Recognition of MobB by a minibinder

The site on molybdopterin-guanine dinucleotide biosynthesis protein MobB, from Pseudomonadota, posed a mixed chemical problem. Its exposed strand edges offered backbone groups in need of hydrogen-bond partners, while the surrounding surface interspersed aliphatic and aromatic side chains with charges of both signs. A 75-residue minibinder had to accommodate all of these in one fold.

Target sequence: MNTPDNTAGQPPEKSPRVFGFSGTSGSGKTTLVEQVIPRLIARGWKVSLIKHAHHGFDLDTPGKDSYRHREAGCGEVMVTCGSRWALMHELRNEAEPSLAEHLARFAPCDLVLVEGFKQEAIPKIEVYRAANGKAPLYPENTHIVAVATDSPVQTTLPVLDVNDAEAVAAFVMDYFKHPQR

Starting binder sequence: GAADRPPRRVEVLVAYRLPPGATSVDFDAIGAFVEEALREAGLDDPDNEVTVYTNEYAPDEPLPDPAEMRERLRR

Every structure and effect described here came from computational prediction of the interface, not from measurement.

At the outset, the binder's first strand paired with the target backbone from Ser83 to Leu91, and its second strand with the stretch from Val47 to Ala53. Two binder helices and the connecting loops supplied further contacts. Each round introduced mutations into the incumbent, the best binder up to that point.

Round 1. Leu63Gly + Pro64Ala underperformed the starting design in silico and was dropped. In the loop before the binder's second helix, Leu63 had rested on target Arg84 and Trp85, and the Pro64 backbone had hydrogen-bonded to that tryptophan. Glycine held no steady contact, alanine only grazed Trp85, and binder Arg17 lost its backbone bond to target Ser83. Reduced packing and a more flexible loop may both have contributed.

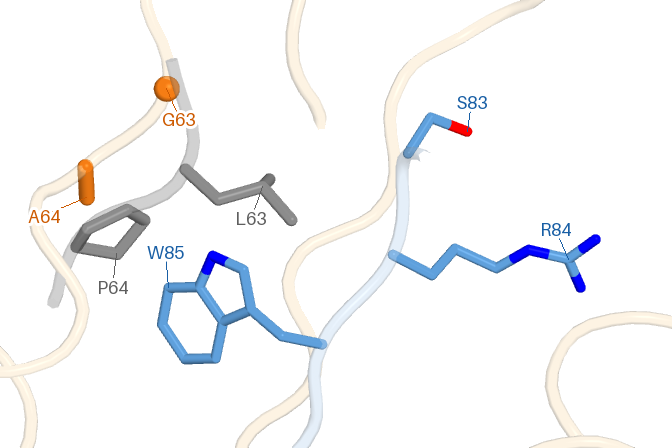
Leu63Gly + Pro64Ala beside target Ser83, Arg84 and Trp85, with old side chains gray, new ones orange and target residues blue. Each close-up shows one of several predicted models, with close polar atoms joined by dashes; a bond that most other predictions lack is treated as absent in the text.

Round 2. Glu40Gln + Glu61Leu left predicted affinity about the same, and the incumbent stayed. Two salt bridges disappeared, one from Glu40 in the binder's first helix to target Arg70, the other from loop residue Glu61 to target Lys46. Neither replacement made a firm contact. These ion pairs were probably worth little, as is common where water competes for the charges.

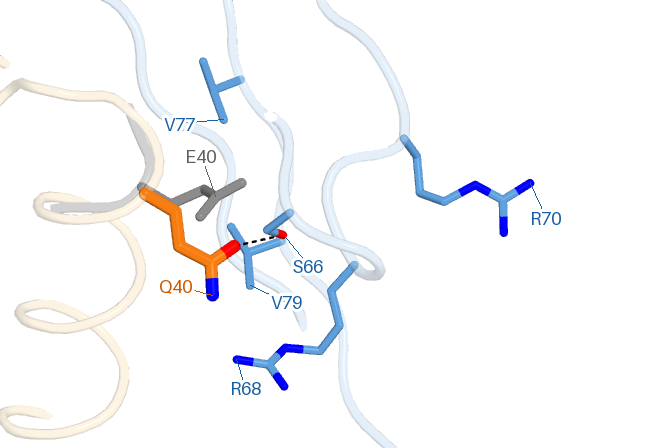
Glu40Gln with target Arg68, Arg70 and Val79.

Round 3. Arg9Leu + Arg72Ser was expected to reduce affinity sharply and was rejected. Arg9, on the first strand, had lain against target Leu91 and Glu96 and hydrogen-bonded to the backbone of Glu94 and Ala95. Arg72, on the second helix, had packed against target Arg105 and Phe106 and bonded to the latter's backbone. The variant could not be placed reliably, so its contacts were unknown. Arginine's long reach to backbone carbonyls plausibly mattered at one or both positions.

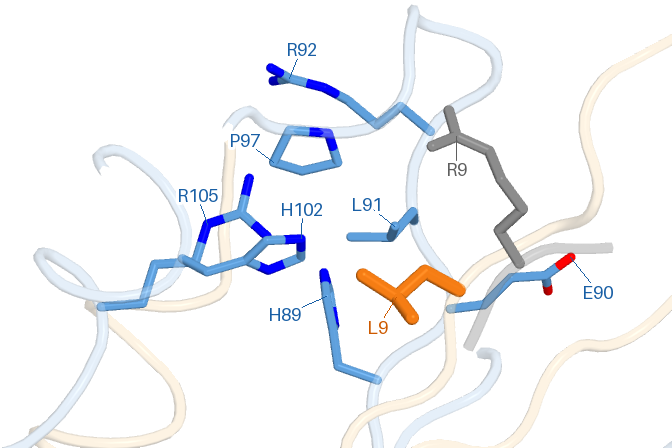
Arg9Leu, laid onto the earlier design's pose, near target Glu90, Leu91 and Pro97.

Round 4. With Ser24Lys + Ala32Trp, the design roughly matched the incumbent in silico and was not adopted. In the loop, lysine turned the serine's glancing approach to target Glu34 and Gln35 into packing. In the first helix, tryptophan gave up alanine's contact with target Pro62 and merely brushed Leu59, Thr61 and Arg68, apparently finding no pocket for its ring. Binder Glu40 also lost its salt bridge.

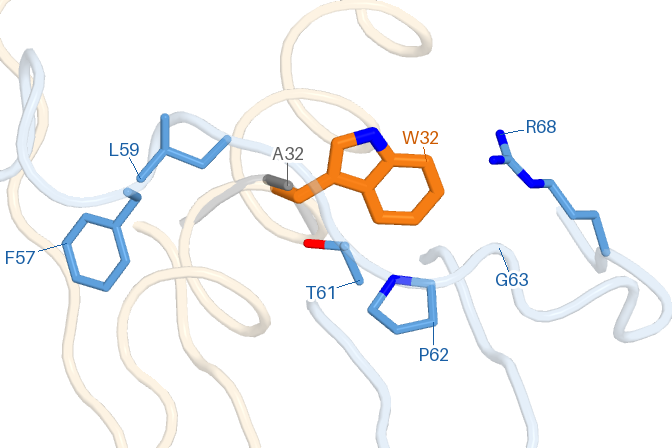
Ala32Trp among target Leu59, Thr61, Pro62 and Arg68.

Round 5. Val10Ile + Ala29Glu outperformed the starting design in silico and became the incumbent. Ala29, in the first helix, had scarcely reached target Arg84, whereas glutamate lay against it and formed a salt bridge. On the first strand, position 10 exchanged contact with target Met88 for Glu90. The new charge pair offered an attractive explanation, but its share could not be separated from that of the isoleucine.

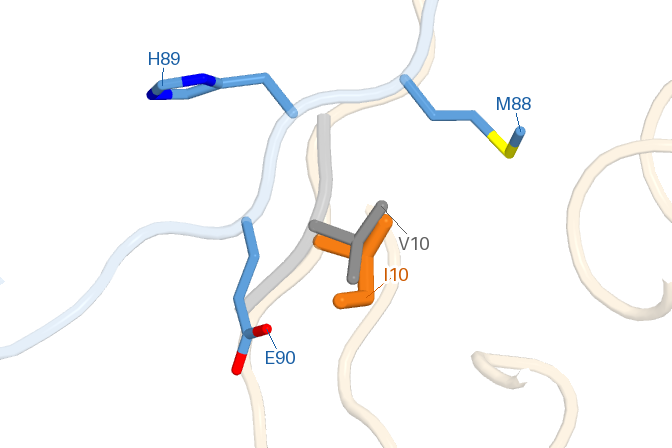
Val10Ile beside target Met88, His89 and Glu90.

Round 6. A reduction in affinity was predicted for Ile30Leu + Thr54Ile, which was set aside. Position 54, on the second strand, kept its backbone bond to target Leu49 and added packing against it, while position 30 in the first helix lost a faint contact with target Arg84. Elsewhere, binder Leu18 and Thr23 let go of the target helix at Pro38, Arg39 and Ile41. That loosening may have outweighed the local gain.

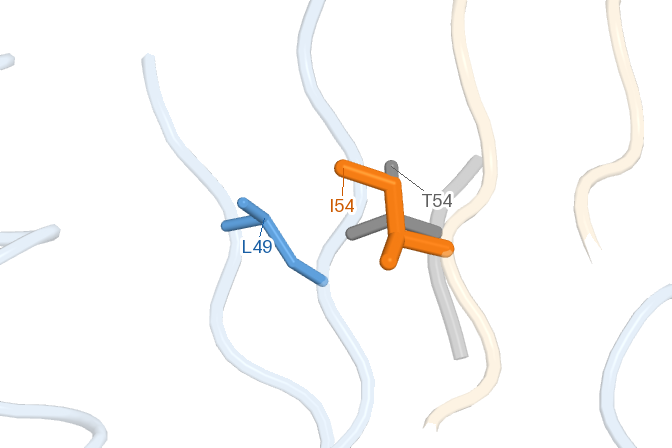
Thr54Ile next to target Leu49.

Round 7. The single mutation Ala37Leu underperformed in silico and was discarded. From the first helix, alanine had fitted against target Val79 and Met88, whereas leucine met Val77 and Met88. Binder Arg8 and Ile10 lost their packing against target Glu90, and binder Leu38 parted from target Phe57. Although leucine suited the nonpolar surroundings, its bulk probably displaced neighbouring parts of the interface.

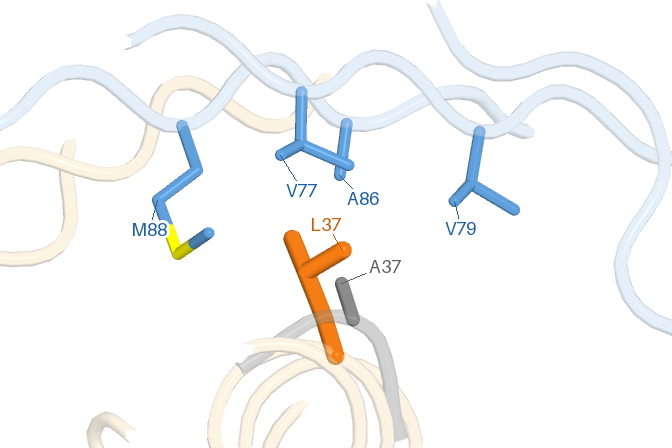
Ala37Leu with target Val77, Val79, Ala86 and Met88.

Round 8. Ala15Gly + Tyr53Glu, one mutation on each strand, was expected to reduce affinity and was not kept. Glycine preserved the backbone bond to target Trp85 but lost alanine's packing there. Glutamate retained the tyrosine's contacts with target Ile50, His102 and Phe106, and replaced packing against Arg105 with a salt bridge. Binder Tyr16 and Leu18 lost their packing too. Glycine's poor strand propensity, or a charge in partly nonpolar surroundings, could have been responsible.

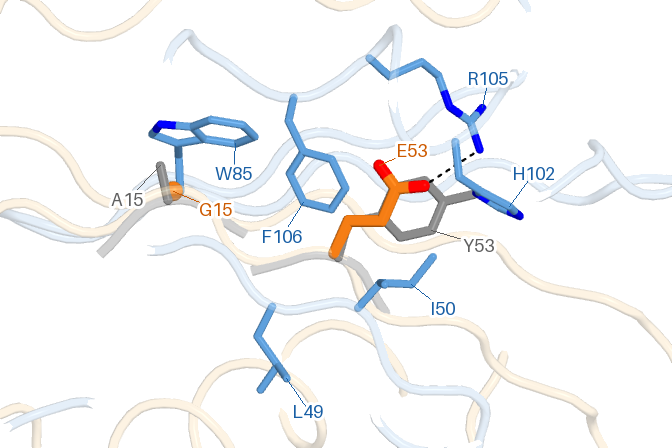
Tyr53Glu and Ala15Gly with target Ile50, Trp85, His102, Arg105 and Phe106.

Round 9. Arg8Met + Glu56Asp underperformed by a wide margin in silico, leaving the incumbent in place. Just before the first strand, methionine still touched target Glu90 but could not reproduce the arginine's salt bridge. On the second strand, the shorter aspartate kept the backbone bond to target Val47 and the contact with Ile37, but no longer reached Ile41. Either loss, or the two together, might have caused the decline.

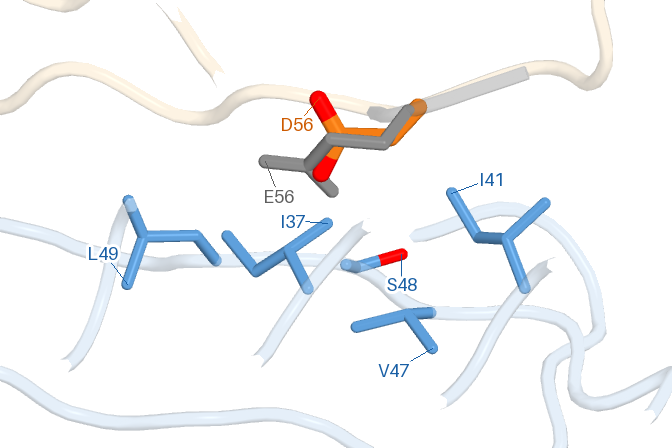
Glu56Asp near target Ile37, Ile41 and Val47.

Round 10. Leu13Phe + Leu73Gln lowered predicted affinity and went no further. Phenylalanine maintained the first strand's backbone bond to target Leu87 but packed against Arg105 instead of Trp85. In the second helix, Leu73 had covered target Leu87, His89 and Arg105, of which glutamine retained only His89. The two leucines seemed to fit the nonpolar face of this target strand better than the replacement pair did.

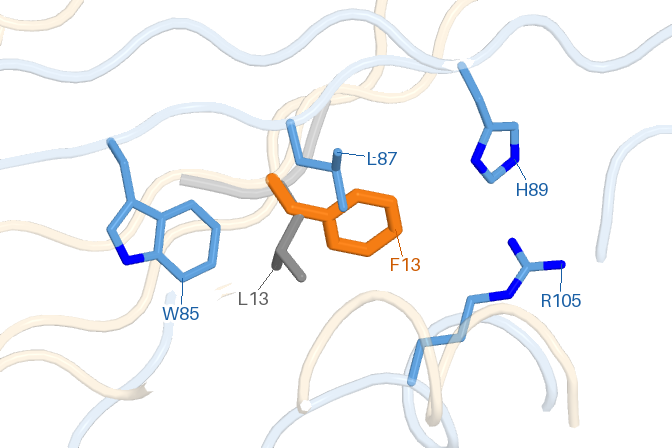
Leu13Phe among target Trp85, Leu87, His89 and Arg105.

Round 11. Glu56Phe was expected to enhance affinity, and it was carried forward. Glutamate had placed a charged side chain against target Ile37 and Ile41. Phenylalanine kept both contacts and the backbone bond to target Val47, and also reached Leu49. As the only mutation, it accounted for the gain, most likely because an aromatic ring could cover this aliphatic patch without the cost of stripping water from a carboxylate.

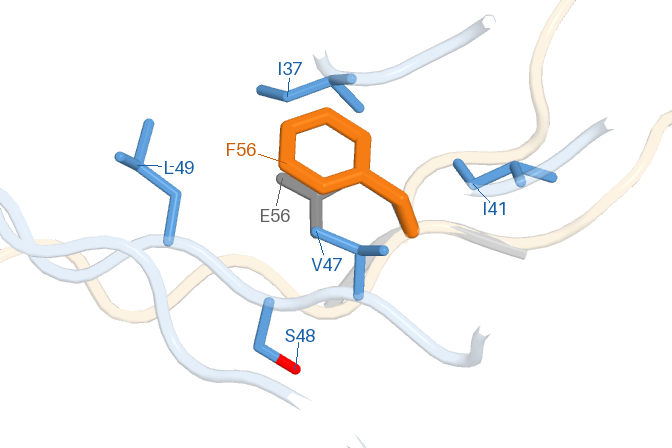
Glu56Phe with target Ile37, Ile41, Val47 and Leu49.

Round 12. Glu11Leu + Ala15Arg underperformed the new incumbent in silico and was rejected. Both first-strand positions kept their backbone bonds. Leu11 lay against target Leu91 and Arg105 as glutamate had, without the salt bridge to Arg105, and Arg15 touched target Trp85 as alanine had. Binder Leu63 lost contact with target Ser83, perhaps a sign of crowding by the arginine, but the contacts did not settle the cause.

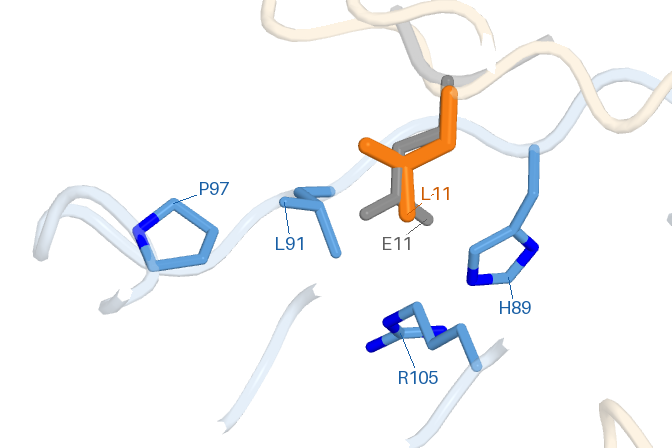
Glu11Leu beside target His89, Leu91, Pro97 and Arg105.

Round 13. Pro66Ala made no appreciable difference to predicted affinity, so proline remained. In the second helix, it had contacted target Met78 and Trp85, while alanine contacted Val77 and Trp85. Binder Arg70 lost its salt bridge to target Glu76 without evident net cost. A small nonpolar side chain appeared sufficient here, with or without the proline ring.

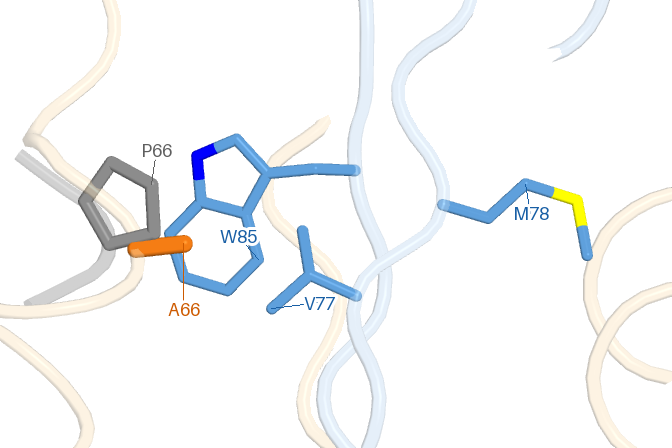
Pro66Ala near target Val77, Met78 and Trp85.

Round 14. Phe33Met + Thr54Val performed on a par with the incumbent in silico and was not retained. In the first helix, methionine preserved the ring's contacts with target Arg84, Trp85 and Ala86, trading Val79 for Tyr67. Valine added packing against target Leu49, as isoleucine had in round 6, while binder Glu29 lost its salt bridge to target Arg84. Gains and losses may have cancelled.

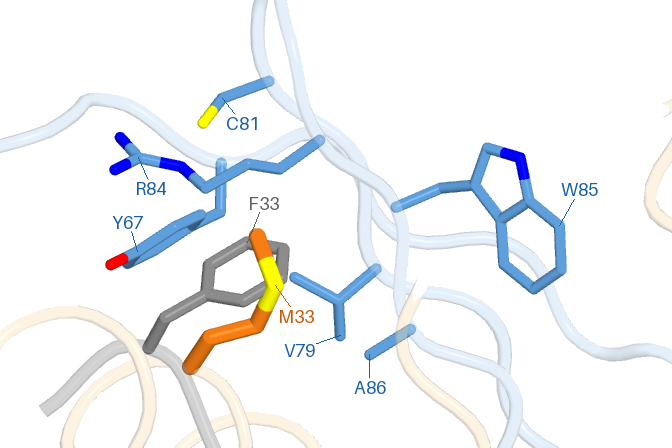
Phe33Met among target Tyr67, Val79, Arg84, Trp85 and Ala86.

Round 15. Predicted affinity was essentially unchanged by Glu40Asp, and the incumbent stood. By this stage Glu40 formed a salt bridge with target Arg68 and a backbone hydrogen bond to target Arg70. Aspartate made neither and only skimmed target Val79. Together with round 2, this suggested that ion pairing from position 40 was dispensable.

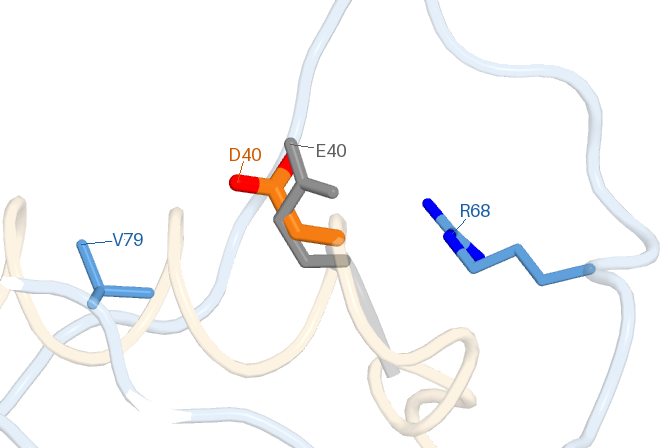
Glu40Asp with target Arg68 and Val79.

Round 16. Phe27Leu + Asn55Gln came out about level in silico and was passed over. At the start of the first helix, leucine held on to target Glu34 and Leu49 but lacked the ring's contacts with Thr30, Val33 and Ile37. On the second strand, glutamine lost a hydrogen bond to target Ser48, kept one to the Ala107 backbone and added packing there. The contacts did not readily explain why these losses were tolerated.

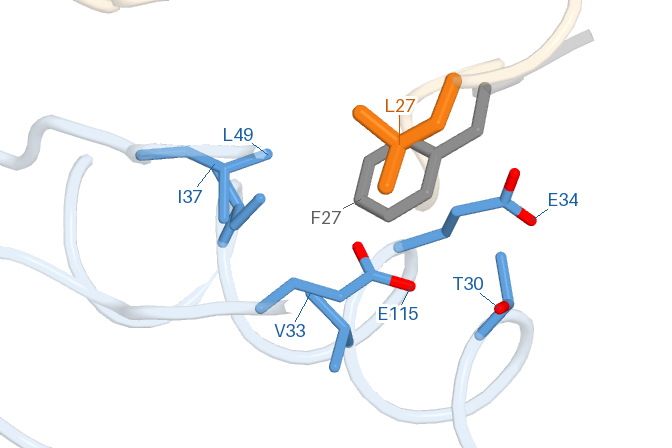
Phe27Leu near target Thr30, Val33, Glu34, Ile37 and Leu49.

Round 17. Glu11Leu + Glu35Gln outperformed the incumbent in silico and replaced it. Leu11 again kept the backbone bond to target His89 and the packing against Leu91 and Arg105, while giving up the salt bridge. In the first helix, Glu35 had only grazed target Leu59 and Thr61, whereas glutamine settled against Leu59. Removing a negative charge near target Asp58 may have helped. Because round 12 had put Leu11 into the same incumbent, the opposite outcomes pointed to the accompanying mutations, and leucine's own effect remained unresolved.

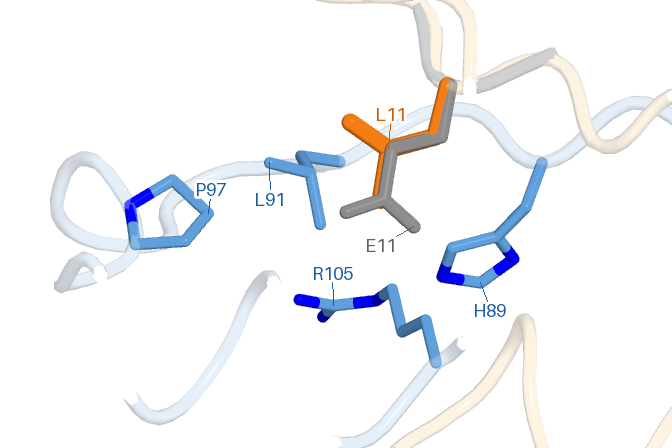
Glu11Leu with target His89, Leu91, Pro97 and Arg105.

The best design overall was that of round 17, carrying Val10Ile + Glu11Leu + Ala29Glu + Glu35Gln + Glu56Phe. It far outperformed the starting design in silico, and its interface was predicted with confidence.

Final binder sequence: GAADRPPRRILVLVAYRLPPGATSVDFDEIGAFVQEALREAGLDDPDNEVTVYTNFYAPDEPLPDPAEMRERLRR

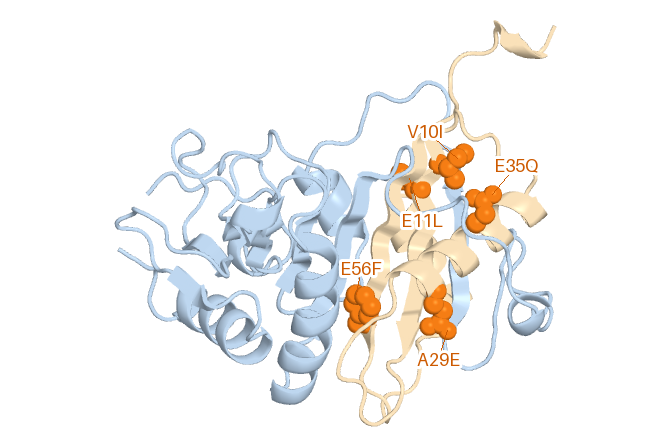
The whole final complex, with the target pale blue, the binder pale orange and the side chains that differ from the start shown as orange spheres.

For this target, the predictions favored a binder that paired with both strand edges, through backbone positions 9 to 17 and 50 to 56, and covered the adjoining nonpolar surface with side chains of suitable size. The clearest preferences, each isolated by a single mutation, were phenylalanine over glutamate at position 56, against target Ile37 and Ile41, and alanine over leucine at position 37, against target Val79 and Met88. Binder Ile10 with Glu29, the latter facing target Arg84, and Leu11 with a neutral Gln35 were favored as pairs.

Paired mutations also argued for keeping binder Arg8, Arg9 and Arg72, whose replacement accompanied the largest predicted losses, and for preserving binder Leu13, Ala15, Leu63, Pro64 and Leu73 around target Trp85 and Leu87, along with binder Tyr53. Positions 40 and 66 tolerated the substitutions tried, as did 27, 33 and 61 within pairs. The predictions disfavored added bulk at position 37 and, on the weaker evidence of pairs, glycine or arginine at 15, a shortened acid at 56, and replacement of the leucines that covered the target's nonpolar strand face.